# A nanobody against a DUF1651 protein, change by change

The surface this nanobody covers centres on a helix of a DUF1651 domain-containing protein from Synechococcales. The helix mixes acidic and hydrophobic side chains, while neighbouring strands add two arginines and a loop adds a tryptophan. Every structure and every shift in binding described here is computed rather than measured.

The target sequence: MDGWLSDPKGYWLARFHRDPKSTWVKDQRVFVDHGRPMPEGPALLKTRREMRYEDAASLWFELKSLGWTVAEPAWGADLEP

The starting nanobody: DVQLVESGGGLVQAGGSLRLSCAASGFTFSNYSMWWGRQAPGKGREWVSDINLDGSRTYYASSVKGRFTISRDNAKNTLYLQMNNLKPEDTALYYCVKVRYSLISYTYVWGQGTQVTVSS

Structure prediction before any mutation:
């Protein structure tokens, strides 16, 4: 599951991306990054959580129900955790 | 608001079967994984089983694996637990559980519970 959500005020973003080190198809893991792009330097990562795919899917729908909206990517895909 | 209403509990002899139901409302049921939990007298709450959004993946505590089957009907907003070969150790208040997800932590919404009593 890969995607981006912006909070209702447009300040924070949540990035959902697969853990590339997850080698077992049955137990796919998703990183959820809570952060913000910065004018200079790397993005500010408030938190990163790793969770099962199904938990990440449920979180995505929960955030949308709270007014988060789909957003464009705001920082690079290969930031080290 | 989220409401979870369990039913189907009762008194049953050891070796018997019961089917629990949970009617869910106040959220889009098909967007969430769902759980069954239980609380035996004098003990803490215990995870029993969970099922993913479309029912394609199910998970069980070792104490119930092979005897209990979790399922869901997303068209009816209903979660089920089929309990077979019941044992006195299964006596507990059984709860339907929804996880409330956030970016910081999870919390849990528990229903009122339905009592299952297994006599020897």
């Amino acid at each position: 599951m890969d995607g981006w959500l912006s909070d209702p005020k447009g300040y924070w973003l949540a990035r959902f991306h697969r853990d590339p080190k997850s080698t077992w198809v049955k137990d796919q893991r998703v990183f959820v990054d809570h952060g913000r792009p910065m004018p200079e330097g790397p993005a500010l990562l408030k938190t990163r959580r790793e969770m099962r795919y199904e938990d990440a899917a449920s979180l995505w729908f929960e955030l949308k129900s709270l007014g988060w909206t789909v957003a464009e990517p705001a920082w690079g895909a290969d930031l080290e955790p | 608001d989220v409401q979870l209403v369990e039913s189907g509990g009762g008194l049953v002899q050891a070796g018997g079967s019961l089917r629990l139901s949970c009617a869910a409302s106040g959220f889009t049921f098909s967007n969430y994984s769902m759980w069954w939990g239980r609380q035996a007298p004098g003990k803490g709450r215990e995870w029993v089983s969970d099922i993913n959004l479309d029912g394609s993946r199910t998970y069980y505590a070792s104490s119930v694996k092979g005897r209990f089957t979790i399922s869901r009907d997303n068209a009816k907003n209903t979660l089920y637990l089929q309990m077979n070969n019941l044992k006195p150790e299964d006596t507990a208040l059984y709860y339907c559980v929804k996880v409330r997800y956030s970016l910081i932590s999870y919390t849990y919404v528990w229903g009122q519970g339905t009592q299952v009593t297994v006599s020897s």

Residues are numbered sequentially along each chain, not by an antibody scheme. All three binding loops, CDR1, CDR2 and CDR3, reach the target. Each step changes the working design, meaning the best nanobody so far, and is judged against it.

## Asn31Gly

The binder's Asn31, in CDR1, rests against target Phe61 and makes a backbone hydrogen bond to target Ser58. Is Asn31Gly an upgrade?

No, it is a predicted downgrade, and Asn31 stays. The variant cannot be placed reliably on the target. Glycine has no side chain to offer the aromatic ring, and it may also loosen the loop.

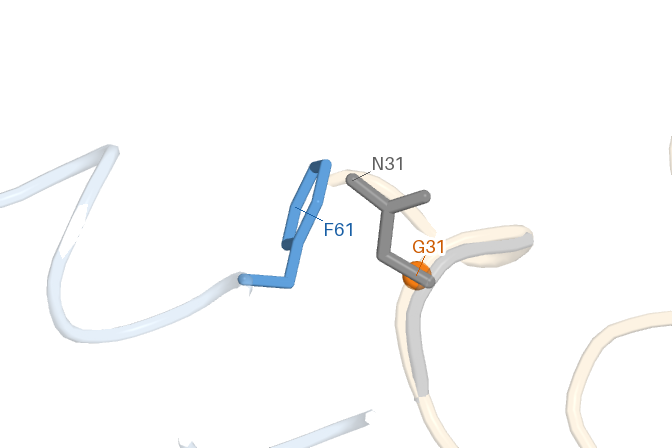
Asn31Gly beside target Phe61, with the old side chain in gray, the new residue in orange and the target in blue. Only one of the repeated predictions is pictured each time, with dashes for its possible hydrogen bonds; the discussion ignores those that don't recur across predictions.

## Tyr106Glu

In CDR3, binder Tyr106 lies against target Arg49. Does Tyr106Glu leave binding increased, decreased or unchanged?

Increased, in the prediction, so Glu106 enters the working design. It forms a salt bridge with that arginine, and binder Tyr101 gains contact with target Met51. An opposite charge probably suits the arginine better than an aromatic face does.

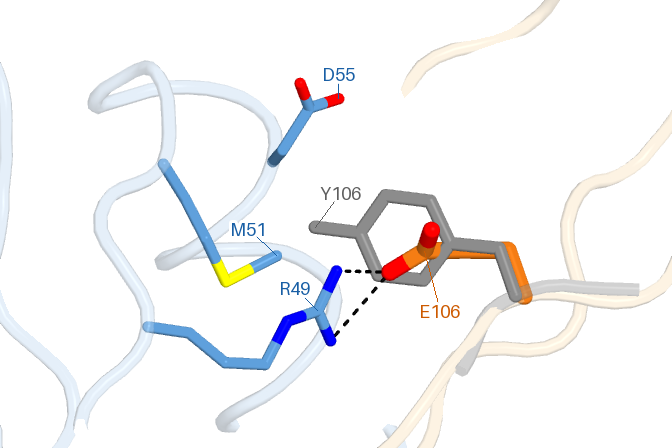
Tyr106Glu with target Arg49, Met51 and Asp55.

## Asn52Asp

Binder Asn52, in CDR2, sits against target Glu54. A quick check on Asn52Asp: gain, loss or wash?

A predicted loss, so Asn52 remains. No dependable structure of the complex emerges. Aspartate keeps nearly the same shape but brings a negative charge next to a glutamate, which makes repulsion the likely cause.

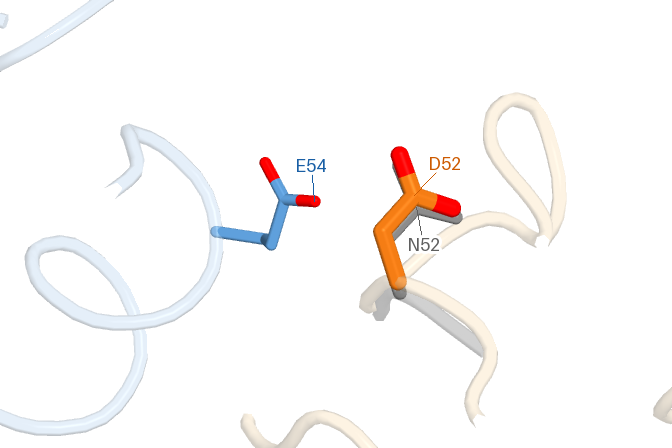
Asn52Asp beside target Glu54.

## Asn31His and Arg57Lys

In the working design, Asn31 leans on target Phe61, while Arg57 in CDR2 only grazes target Val25 and Glu54. Would you keep a variant with both Asn31His and Arg57Lys, or drop it?

Keep it; predicted binding improves, and both changes carry forward. His31 holds the Phe61 contact and makes a backbone hydrogen bond to target Ser58. Lys57 hydrogen-bonds to the backbone of target Lys26, and binder Tyr32 gains a hydrogen bond to target Glu62. This step alone cannot divide the credit.

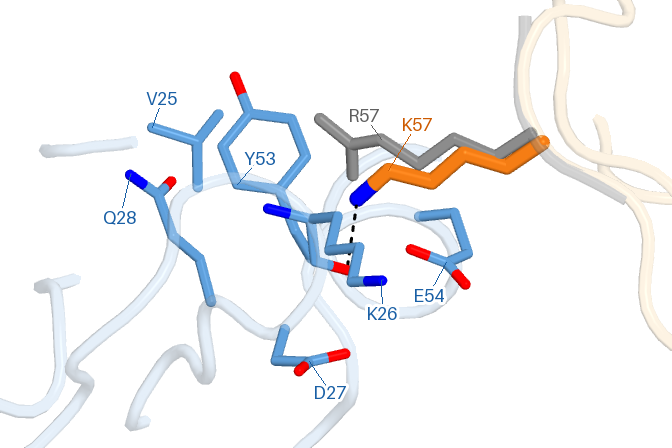
Arg57Lys with target Val25, Lys26, Asp27 and Glu54 among its neighbours.

## Tyr101Lys

Binder Tyr101, in CDR3, spreads across target Met51, Asp55, Ser58 and Leu59, with a hydrogen bond to Asp55 and a backbone hydrogen bond to target Glu62. Is Tyr101Lys an upgrade?

No, it is a large predicted downgrade, and the tyrosine stays. How this variant would sit is uncertain. A positive charge might seem suited to the nearby acids, but a thin, flexible chain probably cannot replace the broad ring.

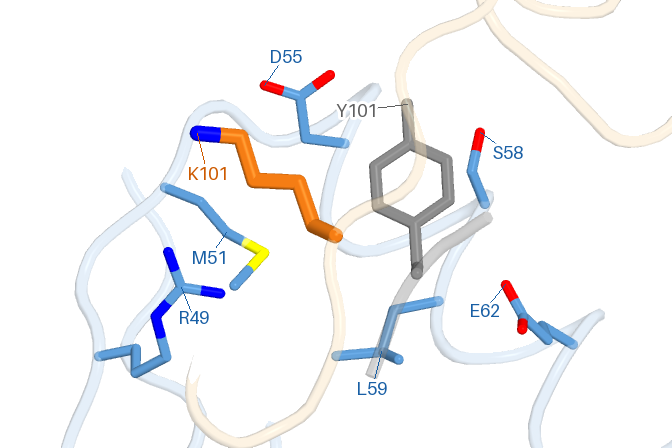
Tyr101Lys with target Met51, Asp55, Ser58, Leu59 and Glu62.

## Leu103Thr

Binder Leu103, also in CDR3, nestles against target His34, Leu63 and Trp68. How would you classify binding after Leu103Thr: increased, decreased or unchanged?

Sharply decreased, by prediction, so Leu103 is retained. Threonine touches the same three residues, though binder Tyr32 loses its hydrogen bond to target Glu62. A shorter, more polar side chain probably fills this largely hydrophobic patch poorly, even while reaching the same neighbours.

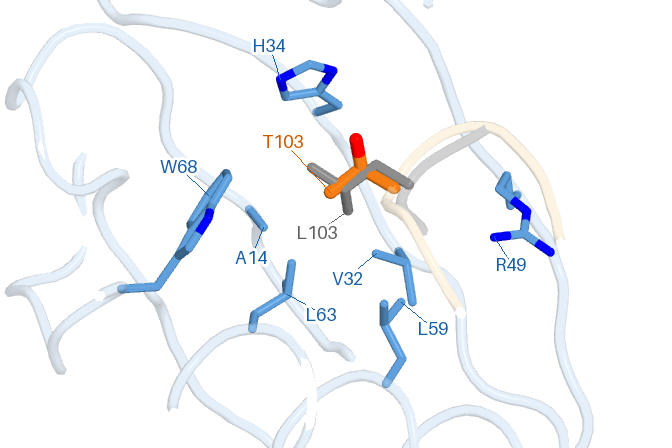
Leu103Thr with target Ala14, His34, Leu63 and Trp68.

## Lys57Gln

Binder Lys57 donates a hydrogen bond to the backbone of target Lys26. Is Lys57Gln a gain, a loss or a wash?

A computed loss, and lysine keeps its place. Glutamine only brushes that target residue, and the hydrogen bond from binder Tyr32 to target Glu62 disappears. With target Asp27 and Glu54 nearby, the missing positive charge may matter.

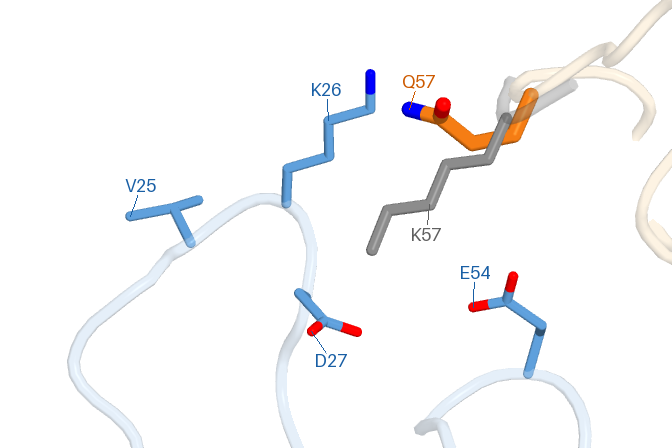
Lys57Gln with target Val25, Lys26, Asp27 and Glu54.

## Tyr32His and Leu103Val

Binder Tyr32, in CDR1, lies against target Glu62 and hydrogen-bonds to it, while Leu103 meets target His34, Leu63 and Trp68. Should Tyr32His with Leu103Val be kept or dropped?

Drop it; modelled binding suffers badly. Both new residues keep those neighbours, but His32 lacks the hydrogen bond. Binder His31 and Tyr101 lose their backbone hydrogen bonds and Leu53 leaves target Glu54, although binder Ser33 gains a hydrogen bond to target Ser58. The smaller side chains may unsettle the wider interface, but neither can be blamed alone.

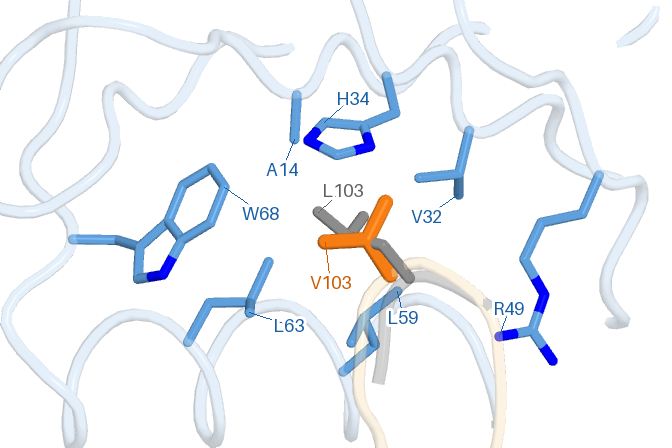
Leu103Val with target Ala14, His34, Leu63 and Trp68.

## Tyr32Val and Ser33Phe

Next to binder Tyr32 and its partner, target Glu62, binder Ser33 makes a backbone hydrogen bond to target Ser58. Do Tyr32Val and Ser33Phe together make an upgrade?

No, the prediction is a steep downgrade, and neither is adopted. The modelled complex is too uncertain for its contacts to be read. Losing the tyrosine could be responsible, as could crowding a phenyl ring against the helix.

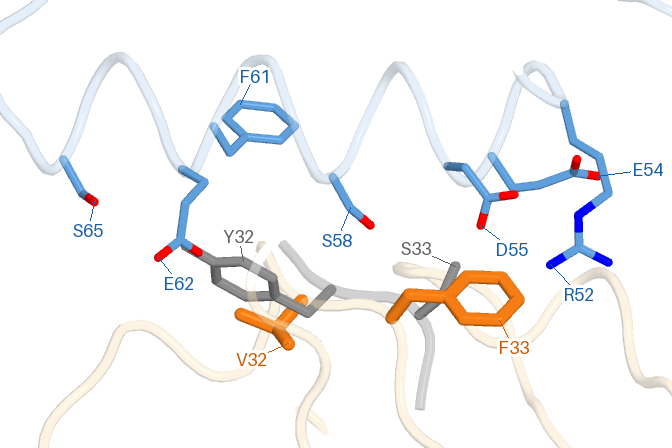
Tyr32Val and Ser33Phe with target Glu54, Ser58, Phe61 and Glu62.

## Leu53Phe

Binder Leu53, in CDR2, covers Glu54, Ala57 and Phe61 on the target helix. With Leu53Phe, is binding increased, decreased or unchanged?

Decreased, as computed, so leucine stays. Phenylalanine keeps only the contact with target Ala57, and binder Tyr32 loses its hydrogen bond to target Glu62. The rigid ring is hydrophobic too, but its shape seems to fit this stretch less well.

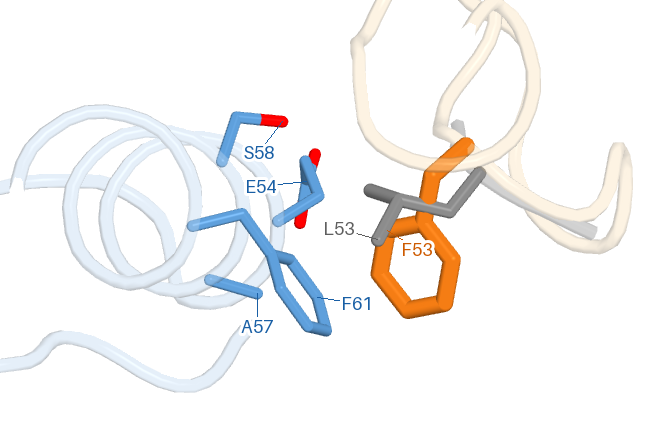
Leu53Phe with target Glu54, Ala57, Ser58 and Phe61.

## Glu106Asp

Binder Glu106 forms a salt bridge with target Arg49, and Glu106Asp shortens it by one carbon. Gain, loss or wash?

A predicted gain, and Asp106 joins the working design. The same salt bridge is present, so the contacts do not explain the difference. Possibly the shorter side chain gives up less freedom when it pairs with the arginine.

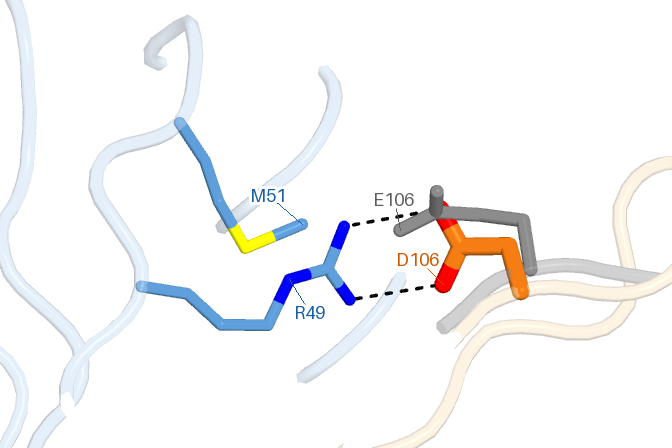
Glu106Asp with target Arg49 and Met51.

## Tyr101His

Binder Tyr101 now lies against target Met51, Asp55, Ser58, Leu59 and Glu62, with hydrogen bonds to both acids. Would you keep Tyr101His or drop it?

Drop it; binding is expected to suffer greatly. Histidine still meets the first four residues but loses Glu62 and both hydrogen bonds, and binder Leu103 loses a contact with target Ala14. The smaller ring probably cannot span the site as tyrosine does.

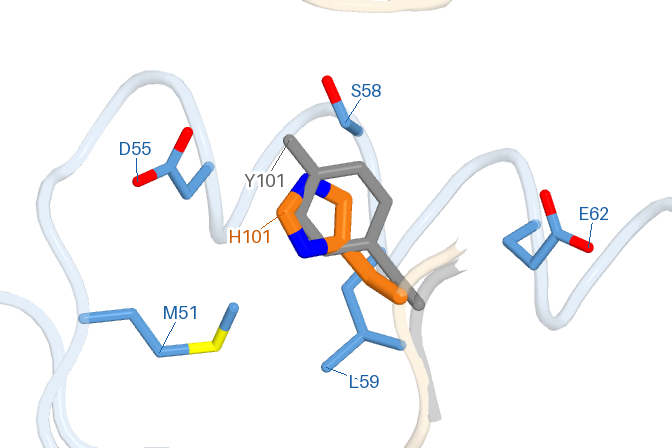
Tyr101His with target Met51, Asp55, Ser58, Leu59 and Glu62.

## Leu53Met

Return to binder Leu53, resting on target Glu54, Ala57 and Phe61. Is Leu53Met an upgrade?

No, more of a sidegrade in predicted binding, and the working design keeps leucine. Methionine gives up Glu54 but holds the other two contacts. Its flexible chain can apparently follow the helix surface in a way phenylalanine cannot.

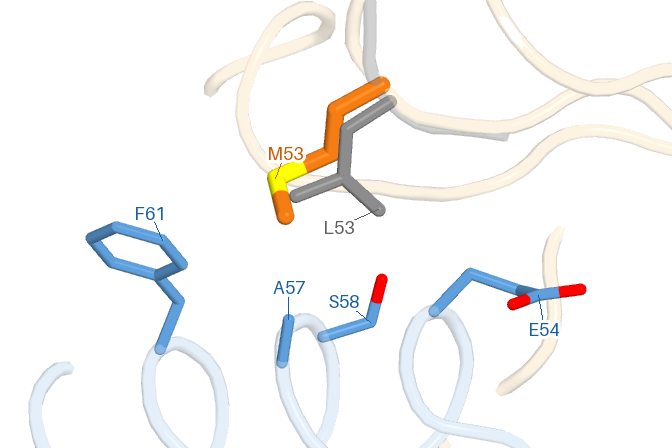
Leu53Met with target Glu54, Ala57, Ser58 and Phe61.

## Lys57Tyr

In the current model, binder Lys57 makes only glancing contact with target Asp27 and Glu54. Would you class binding after Lys57Tyr as increased, decreased or unchanged?

Greatly decreased, in the prediction, so Lys57 remains. Tyrosine finds no lasting partner on the target. Like glutamine, it removes a positive charge near two acids, an attraction that can act without close contact. Its bulk may add to the cost.

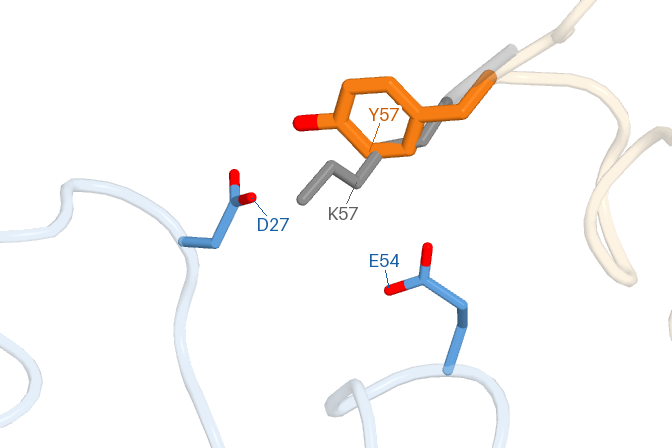
Lys57Tyr with target Asp27 and Glu54.

## His31Asn and Tyr101Phe

Binder His31 touches target Phe61 and makes a backbone hydrogen bond to target Ser58, while Tyr101 bonds to target Asp55 and Glu62. What is your quick call on His31Asn with Tyr101Phe: gain, loss or wash?

A heavy predicted loss, and the pair is set aside. Asn31 still meets Phe61, and Phe101 covers target Met51, Asp55, Ser58 and Leu59, but all three hydrogen bonds are gone. That probably contributes, though this step does not separate the two changes.

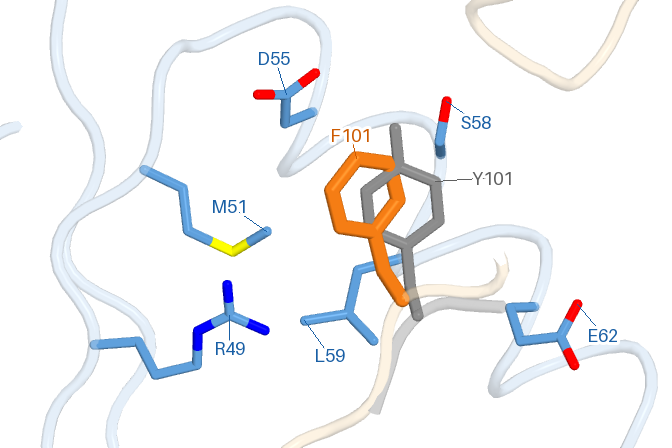
Tyr101Phe with target Met51, Asp55, Ser58, Leu59 and Glu62.

## Asn52Ala

Binder Asn52 still sits against target Glu54, and Asn52Ala trims it to a methyl group. Would you keep this variant or drop it?

Either way; predicted binding hardly shifts, and Asn52 stays by default. Alanine maintains the contact. The amide therefore seems dispensable, which supports charge as the reason aspartate fares poorly here.

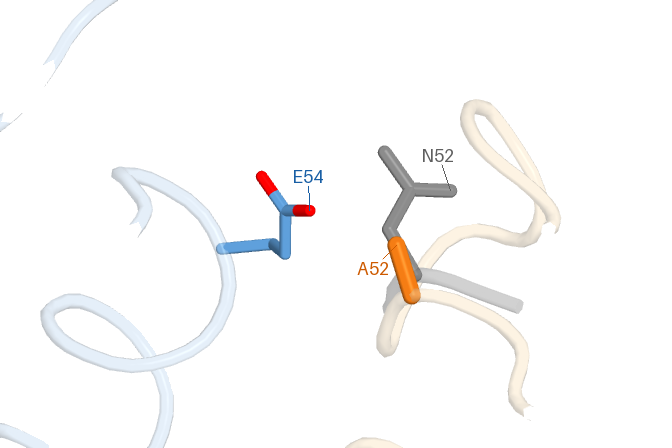
Asn52Ala beside target Glu54.

## Tyr101Phe

Binder Tyr101 hydrogen-bonds to target Asp55 through its hydroxyl and to target Glu62 through the backbone. Tyr101Phe alone removes just the hydroxyl. Is that an upgrade?

No, a modelled downgrade, and tyrosine is retained. The ring still covers target Met51, Asp55, Ser58 and Leu59, but both bonds and the packing against Glu62 vanish, so the hydroxyl probably helps seat the residue. The loss is smaller than with His31Asn added, suggesting that His31 makes its own contribution.

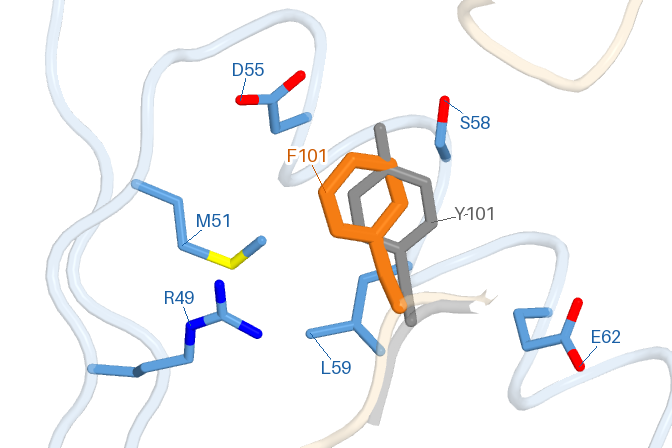
Tyr101Phe among target Arg49, Met51, Asp55, Ser58, Leu59 and Glu62.

## His31Val and Arg100Tyr

Binder His31 engages target Ser58 and Phe61, whereas Arg100 in CDR3 just skims target Glu62. Do His31Val and Arg100Tyr leave binding increased, decreased or unchanged?

Decreased by a wide computed margin, so both are discarded. There is no trustworthy bound arrangement to inspect. Valine may suit Phe61 poorly, or the arginine's charge may be missed beside the acidic helix, and the two effects cannot be told apart.

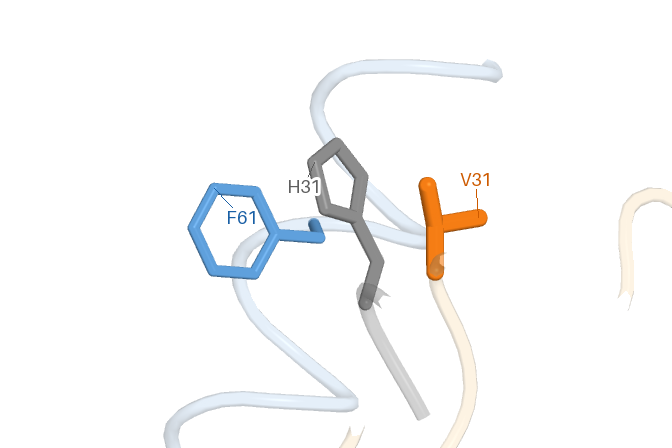
His31Val beside target Phe61.

## Ser33Val

Binder Ser33 holds target Ser58 through a backbone hydrogen bond. A quick check on Ser33Val: gain, loss or wash?

A predicted gain, and Val33 is carried forward. It preserves the backbone bond and adds contact with target Glu54. A small branched side chain plausibly fills spare room against the carbon stem of that glutamate.

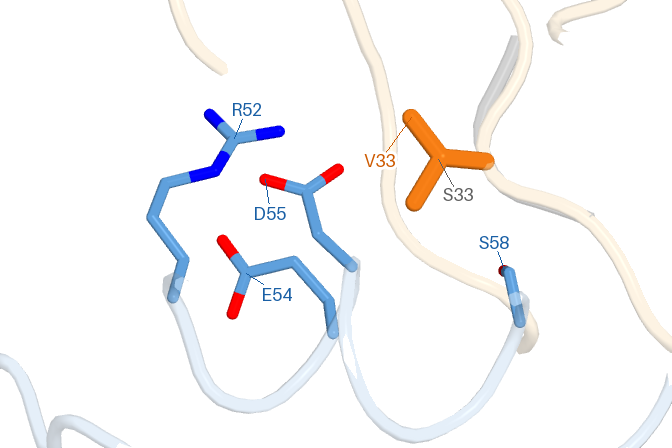
Ser33Val with target Arg52, Glu54, Asp55 and Ser58.

## The resulting design

The best design overall carries Asn31His, Ser33Val, Arg57Lys and Tyr106Asp. Its predicted binding is far better than that of the start, and its interface is modelled with confidence.

Its sequence: DVQLVESGGGLVQAGGSLRLSCAASGFTFSHYVMWWGRQAPGKGREWVSDINLDGSKTYYASSVKGRFTISRDNAKNTLYLQMNNLKPEDTALYYCVKVRYSLISDTYVWGQGTQVTVSS

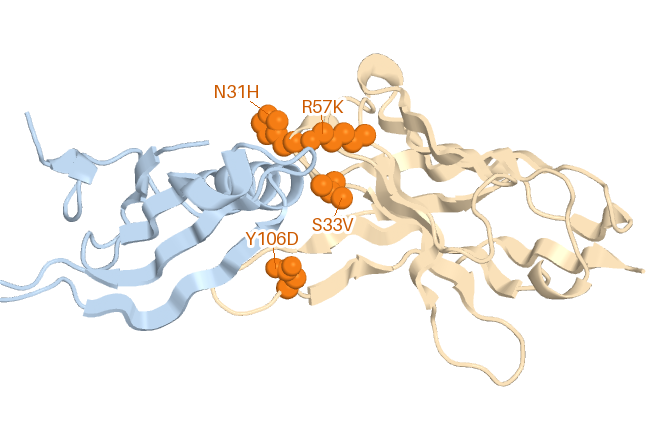
The whole final complex, with the target in pale blue, the binder in pale orange and the side chains that differ from the start as orange spheres.

## What does this target want from a binder?

In the binder's CDR3, the predictions favor tyrosine at 101, with its ring across the helix and its hydroxyl on target Asp55. They favor leucine at 103, against target Ala14, His34, Leu63 and Trp68. Position 106 does best with an acid facing target Arg49, aspartate ahead of glutamate.

In CDR1, they favor histidine at 31 beside target Phe61 and a compact valine at 33. Binder Tyr32 and, from CDR3, Lys98 engage target Glu62, though neither is tested alone. In CDR2, they favor leucine or methionine at 53 and lysine at 57, which forms a salt bridge with target Glu54 in the final model. Binder position 52 accepts asparagine or alanine.

The choices predicted to weaken the binder are an acid at 52, phenylalanine at 53, neutral glutamine or tyrosine at 57, threonine at 103, and every replacement tried for Tyr101. Overall, the predictions favor side chains that fit the target's hydrophobic surfaces closely and meet its charges with opposite ones.